Minibinder mutations at the interface with human KIAA0147

A lone histidine sat on a helix at one side of the binding site on the human protein KIAA0147, with strands and loops making up much of the remaining surface. An 88-residue minibinder was mutated against this site. All structures and outcomes here came from computation, with no assay behind them.

Target sequence: GSSGSSGRHVACLARSERGLGFSIAGGKGSTPYRAGDAGIFVSRIAEGGAAHRAGTLQVGDRVLSINGVDVTEARHDHAVSLLTAASPTIALLLEREAGSGPSSG

Starting binder: PSEEERRRHRRELRELVDELERAVEEAGGGPLDLRRIKRILERMVERAVDIDIKREVEMVKYDILFFDSGELRKIIRELIEFLRRALR

Here is the predicted structure of the unmutated complex.
Amino acid sequence: GSSGSSGRHVACLARSERGLGFSIAGGKGSTPYRAGDAGIFVSRIAEGGAAHRAGTLQVGDRVLSINGVDVTEARHDHAVSLLTAASPTIALLLEREAGSGPSSG
Amino acid sequence: PSEEERRRHRRELRELVDELERAVEEAGGGPLDLRRIKRILERMVERAVDIDIKREVEMVKYDILFFDSGELRKIIRELIEFLRRALR
Repeated sequence: GSSGSSGRHVACLARSERGLGFSIAGGKGSTPYRAGDAGIFVSRIAEGGAAHRAGTLQVGDRVLSINGVDVTEARHDHAVSLLTAASPTIALLLEREAGSGPSSG
Repeated sequence: PSEEERRRHRRELRELVDELERAVEEAGGGPLDLRRIKRILERMVERAVDIDIKREVEMVKYDILFFDSGELRKIIRELIEFLRRALR
């Protein structure tokens, strides 16, 4: 059987004194990032920050989990608390839609 | 909301934009007063009727937790420019 699950990948970031260099929008309790979609998305990436230098995140990526904690139905505040917790690293499971970089016609 | 209420909210939003700009100016090149800025942004969210304005302000409110003052200064100045055009 096929094991390919396109659109998902893991991004690992080391926390620096300047933080992670990205932010999120959406989630329950906040204004949706996309109309009709209560998901949590990468909303901004700071030029020259950790996320930018790593190159593994894009604005618009859907965040599925943070350090193993499922956030697909989470409140915005809960996701923020996970990202701001005192952890030396942050592991994100992300979902990216096809069309940001076509691989074949 | 009534037409009078919309005009009141819009005037209040303009006043909050002025207050936000002053908060950035008062910091000069130094650390931003993040508690003051957060409160200003919260008041904007409460008064915004336009969904695009509300979303943009909320995003910057959340950005406070993720970026240093140097990056936040740029982000807030962009928000001010957006709001001044939107509230003309």

At the start, the binder leaned mostly on its third helix. Its I51, R55 and E58 met target T31, its M59 lay on target A25, and its Y62 rested against the target's histidine, H76. Farther along, binder D63, F66 and F67 gathered around target S23, while E71 and I75 of the fourth helix touched target A46 and R44, respectively.

The first design combined Y62F with E71M and ranked higher than the start. Without its hydroxyl, the ring at 62 stayed on target H76 and also reached S30. Methionine at 71 lay against target A46, as the glutamate had. Both mutations made a packing side chain less polar, which may have suited these surfaces, though neither was tested alone. Both were carried forward.

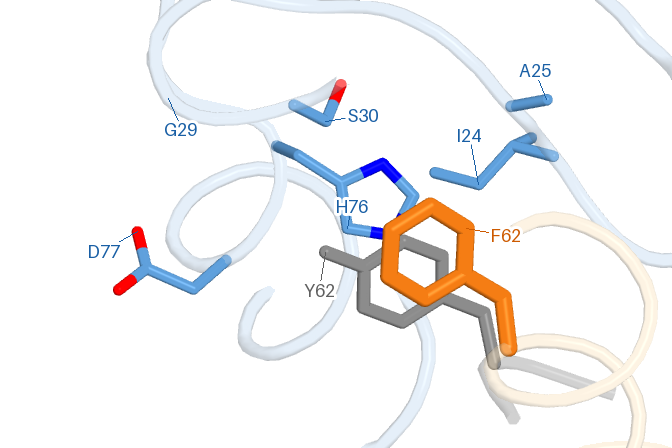
Y62F, with the old side chain in gray, the new one in orange and target residues, including A25, S30 and H76, in blue. Each close-up shows one of several predicted models, with close polar atoms joined by dashes; a bond that most other predictions lack is treated as absent in the text.

R55F with F62Q ranked far below the best design so far. Binder R55 had packed against target T31 and Y33 and hydrogen-bonded to the backbone of P32, a bond that a phenylalanine side chain cannot make. Glutamine removed the ring lying on target S30 and H76. The binder could not be placed reliably, so either loss may have mattered.

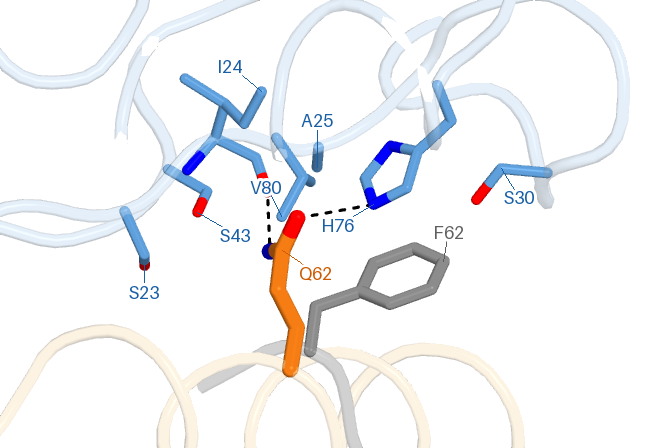
F62Q among target residues including A25, S30 and H76.

Pairing M59I with F62Y was predicted to destabilize the complex greatly. Isoleucine at 59 kept the contact that methionine now made with target Y33, and tyrosine still met target S30 and H76, so the contacts did not explain the drop. A β-branched residue in the helix and the restored hydroxyl were both possible costs.

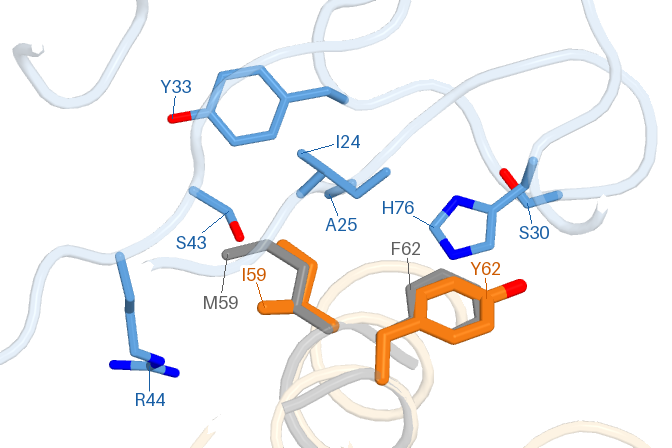
F62Y and M59I, shown with target S30, Y33 and H76.

I51V and L65T, both in the third helix, were together predicted to stabilize the complex. Valine only grazed target T31, where isoleucine had packed, and threonine brushed target V80 and T84, where leucine had brushed V80. The new interactions lay elsewhere: binder F66 reached target I24, and binder D68 formed a salt bridge with target R18. Smaller side chains at the margins may have let the binder settle more closely. Both mutations joined Y62F and E71M in the best design so far.

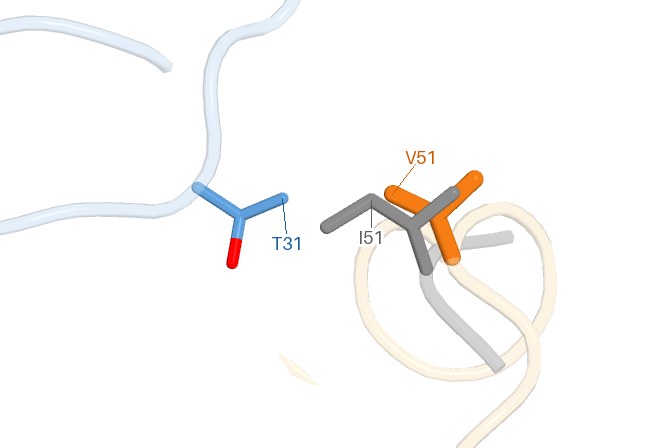
I51V beside target T31.

The design with F62Y and F67D ranked far lower. Binder F62 had by now been lying on target A25, S30 and H76, while F67, in the loop after the third helix, had covered target G21, F22, S23, R44 and A46. No dependable arrangement emerged for the variant. A short, charged aspartate was probably a poor substitute for that broad ring, even near an arginine, although the tyrosine may also have contributed.

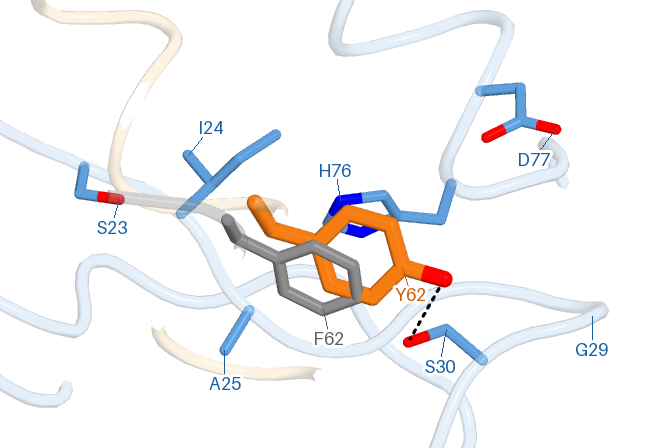
F62Y with target A25, S30, H76 and their neighbours.

With R55V and E58P, the ranking fell steeply. Binder E58 had packed against target S30 and hydrogen-bonded to T31, including its backbone, while binder R55 had held the same loop from T31 to Y33. Neither new side chain could supply those bonds, and proline tends to disrupt a helix. These were plausible causes only, since the variant's position remained uncertain.

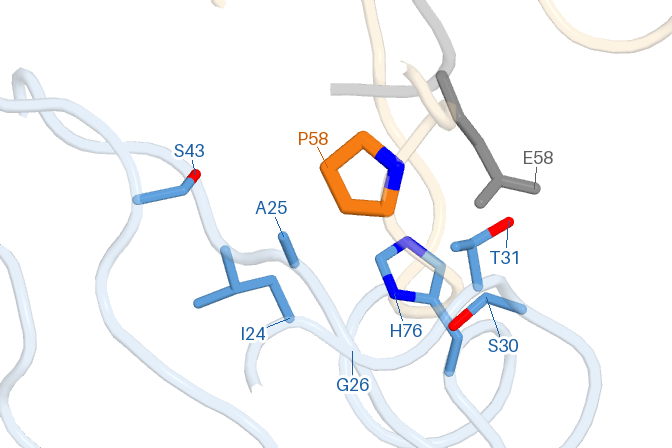
E58P laid onto the earlier design's pose, near target S30 and T31.

A large destabilization was predicted for D63W with F66L. Binder D63 had made a hydrogen bond to target S23 and a salt bridge to R44, and bulky, neutral tryptophan could not reproduce that pairing. Binder F66 had spanned the target's strand residues F22, S23 and I24 and its helix residues V80 and L83, a mostly hydrophobic space that leucine may have underfilled. There was no trustworthy model of the new contacts.

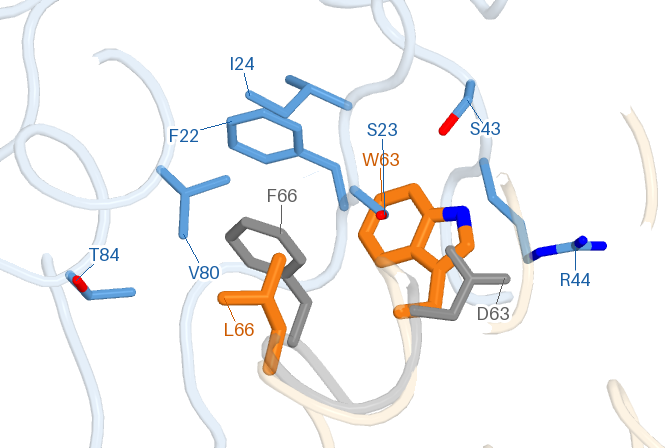
D63W and F66L overlaid on the earlier pose, with target F22, S23, R44 and V80.

R55F together with F66A also ranked much lower, and the binder found no well-defined placement. Alanine would have left most of the space between target F22, I24, V80 and L83 empty. The arginine's bond to the backbone of target P32 was removed at the same time, so the drop could not be assigned to position 66 alone.

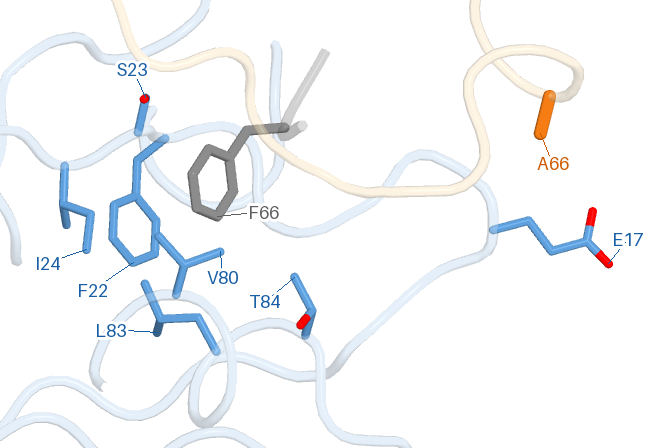
F66A superimposed on the earlier pose, among target F22, I24, V80 and L83.

Two tyrosines, F62Y and T65Y, put the next design far behind the best so far. Binder Y62 kept target S30 and H76 but no longer packed against A25. Binder Y65 made no lasting contact, whereas threonine had lightly touched target V80 and T84, so the added bulk appeared to buy nothing. Each return to tyrosine at 62 had fared badly, suggesting that the hydroxyl was unwelcome, though another mutation always came with it.

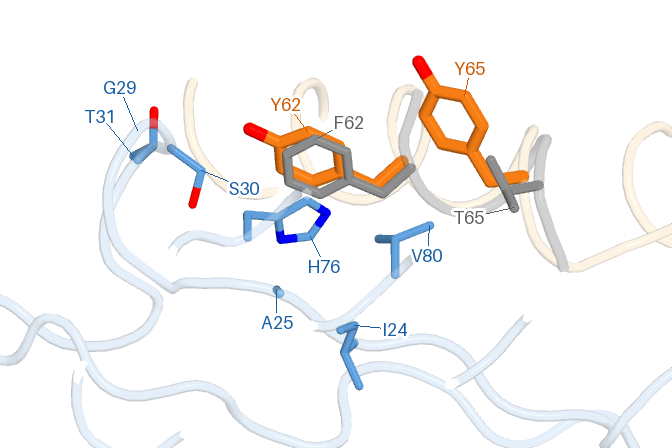
F62Y and T65Y alongside target A25, S30, H76 and V80.

E58A plus F67L was predicted to destabilize the complex severely. Alanine gave up the hydrogen bonds to target T31. Leucine kept position 67 hydrophobic but lacked the flat face that had stretched across target G21, F22, S23, R44 and A46. The predicted complex was too uncertain to show which change mattered more.

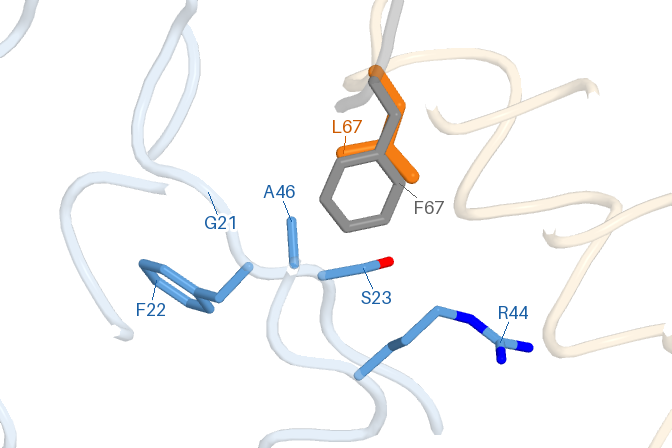
F67L placed on the earlier pose, with target G21, F22, S23, R44 and A46.

The combination of F62I and F66Y ranked far lower. Isoleucine merely skimmed target I24, A25, S30 and H76, in place of the ring's closer packing. Tyrosine at 66 kept target F22, S23 and I24 but lost V80 and L83, perhaps because its hydroxyl fitted poorly in nonpolar surroundings. Binder M59 gained target A25, while binder E58 lost its bond to the backbone of target T31, hinting that the helix had shifted.

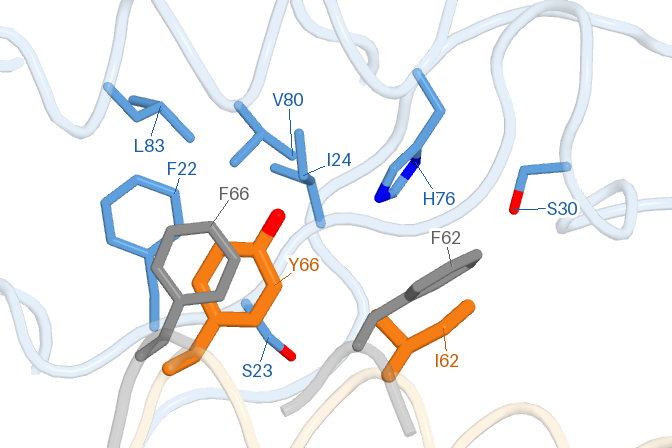
F66Y and F62I with target F22, I24, H76, V80 and L83.

F62H with T65L brought another large fall in rank. The new histidine packed against target H76 and hydrogen-bonded to it, but let go of A25 and S30. Leucine at 65, the starting residue, only brushed target V80. Elsewhere, binder M59 picked up target S43 and binder F66 lost target F22. The added hydrogen bond apparently did not make up for the lost packing.

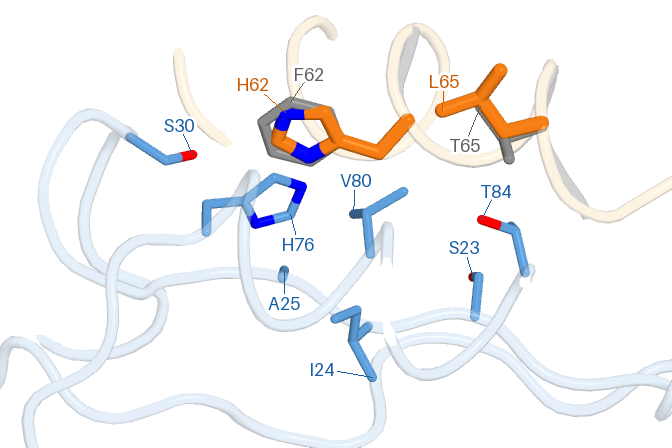
F62H and T65L near target A25, S30, H76, V80 and T84.

For M59R and F66Y, the prediction was a much less stable complex, with no clear docking position. Arginine put a charge where methionine had rested on target Y33, and tyrosine again added a hydroxyl to the ring that had sat among target F22, I24, V80 and L83. Either could have upset the nonpolar packing.

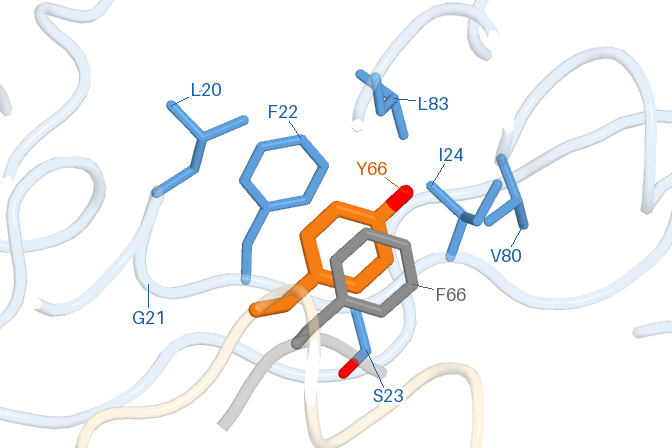
F66Y mapped onto the earlier pose, with target L20, F22, I24, V80 and L83.

A design carrying E58D and E78K ranked far beneath the best so far. The shorter aspartate preserved the hydrogen bonds to target T31 but packed against T31 instead of S30. In the binder's fourth helix, E78 had just reached target R44, and lysine made no stable contact. The shorter reach at 58 may have strained the fit, or the lysine may have been repelled by the target's arginine.

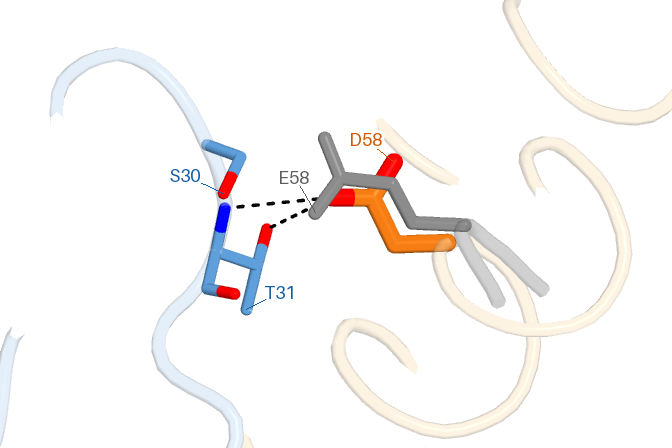
E58D next to target S30 and T31.

E58N and F67H were jointly predicted to destabilize the complex by a wide margin. Asparagine was shorter than the glutamate that had bonded to target T31, and uncharged. Histidine retained a ring at 67, but a smaller and more polar one than had covered the patch around target G21, F22 and A46. With no reliable structure, a poorer fit at either spot remained an inference.

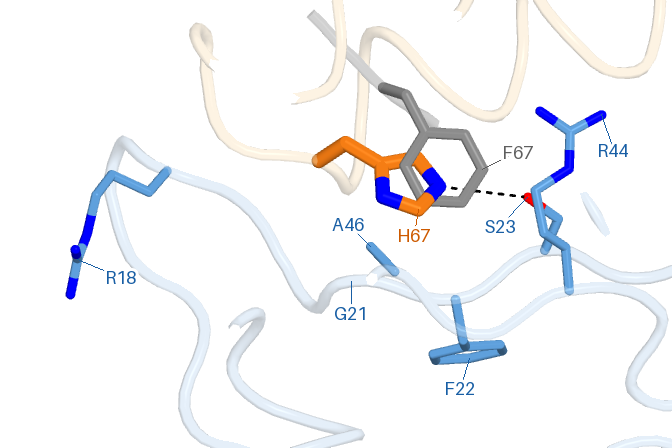
F67H set on the earlier pose, with target G21, F22, R44 and A46.

Introducing V49E and V51E lowered the ranking sharply. Binder position 49, in a loop, had no persistent target contact before or after, and position 51 still only grazed target T31. The contacts offered no explanation, although the added negative charge may have affected the binder's own fold.

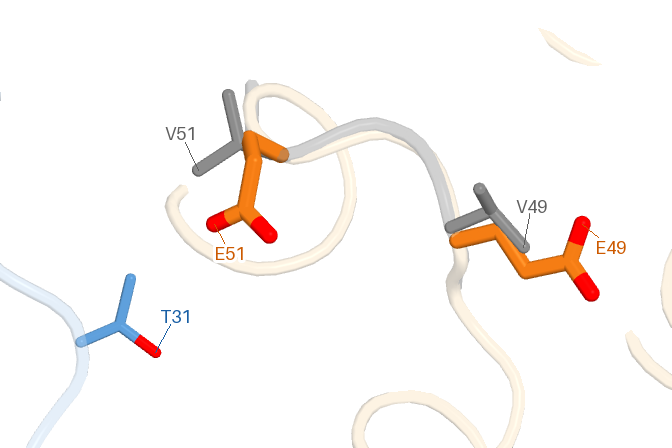
V51E and V49E, shown with target T31.

The best design overall was the fourth, carrying I51V, Y62F, L65T and E71M. It ranked far higher than the start, and its interface was predicted with confidence.

Final binder: PSEEERRRHRRELRELVDELERAVEEAGGGPLDLRRIKRILERMVERAVDVDIKREVEMVKFDITFFDSGMLRKIIRELIEFLRRALR

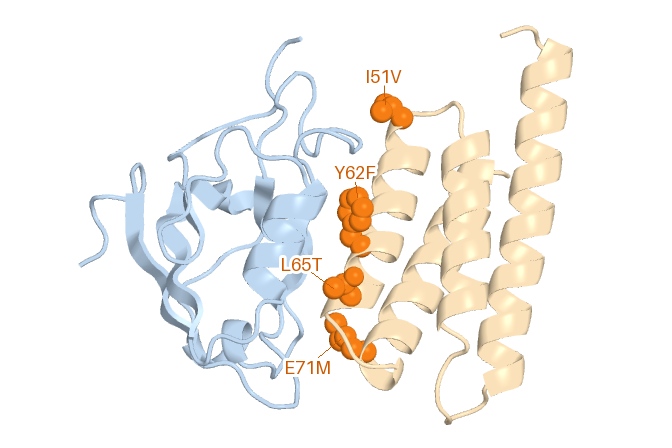
The whole final complex, with the target in pale blue, the binder in pale orange and side chains that differ from the start as orange spheres.

Because mutations came in pairs, the preferences at single positions were inferred. The predictions favored a binder built around three phenylalanines: F62 against target A25, S30 and H76, F66 between the target's F22–I24 strand and V80 and L83, and F67 across target G21–S23, R44 and A46. Charged side chains supported this core, with binder R55 and E58 hydrogen-bonding to the target's S30–Y33 loop, binder D63 pairing with target S23 and R44, and binder D68 with target R18. Hydrophobic binder residues M59, M71 and I75 covered target Y33, A46 and R44, respectively, and modest side chains, valine and threonine, suited the marginal positions 51 and 65.

The predictions disfavored designs that made any of the three rings smaller, aliphatic or more polar, even by a hydroxyl. They also went against designs that replaced binder R55, M59 or D63, shortened E58 or put proline there, enlarged position 65, reversed the charge at 78, or added acidic residues at 49 and 51.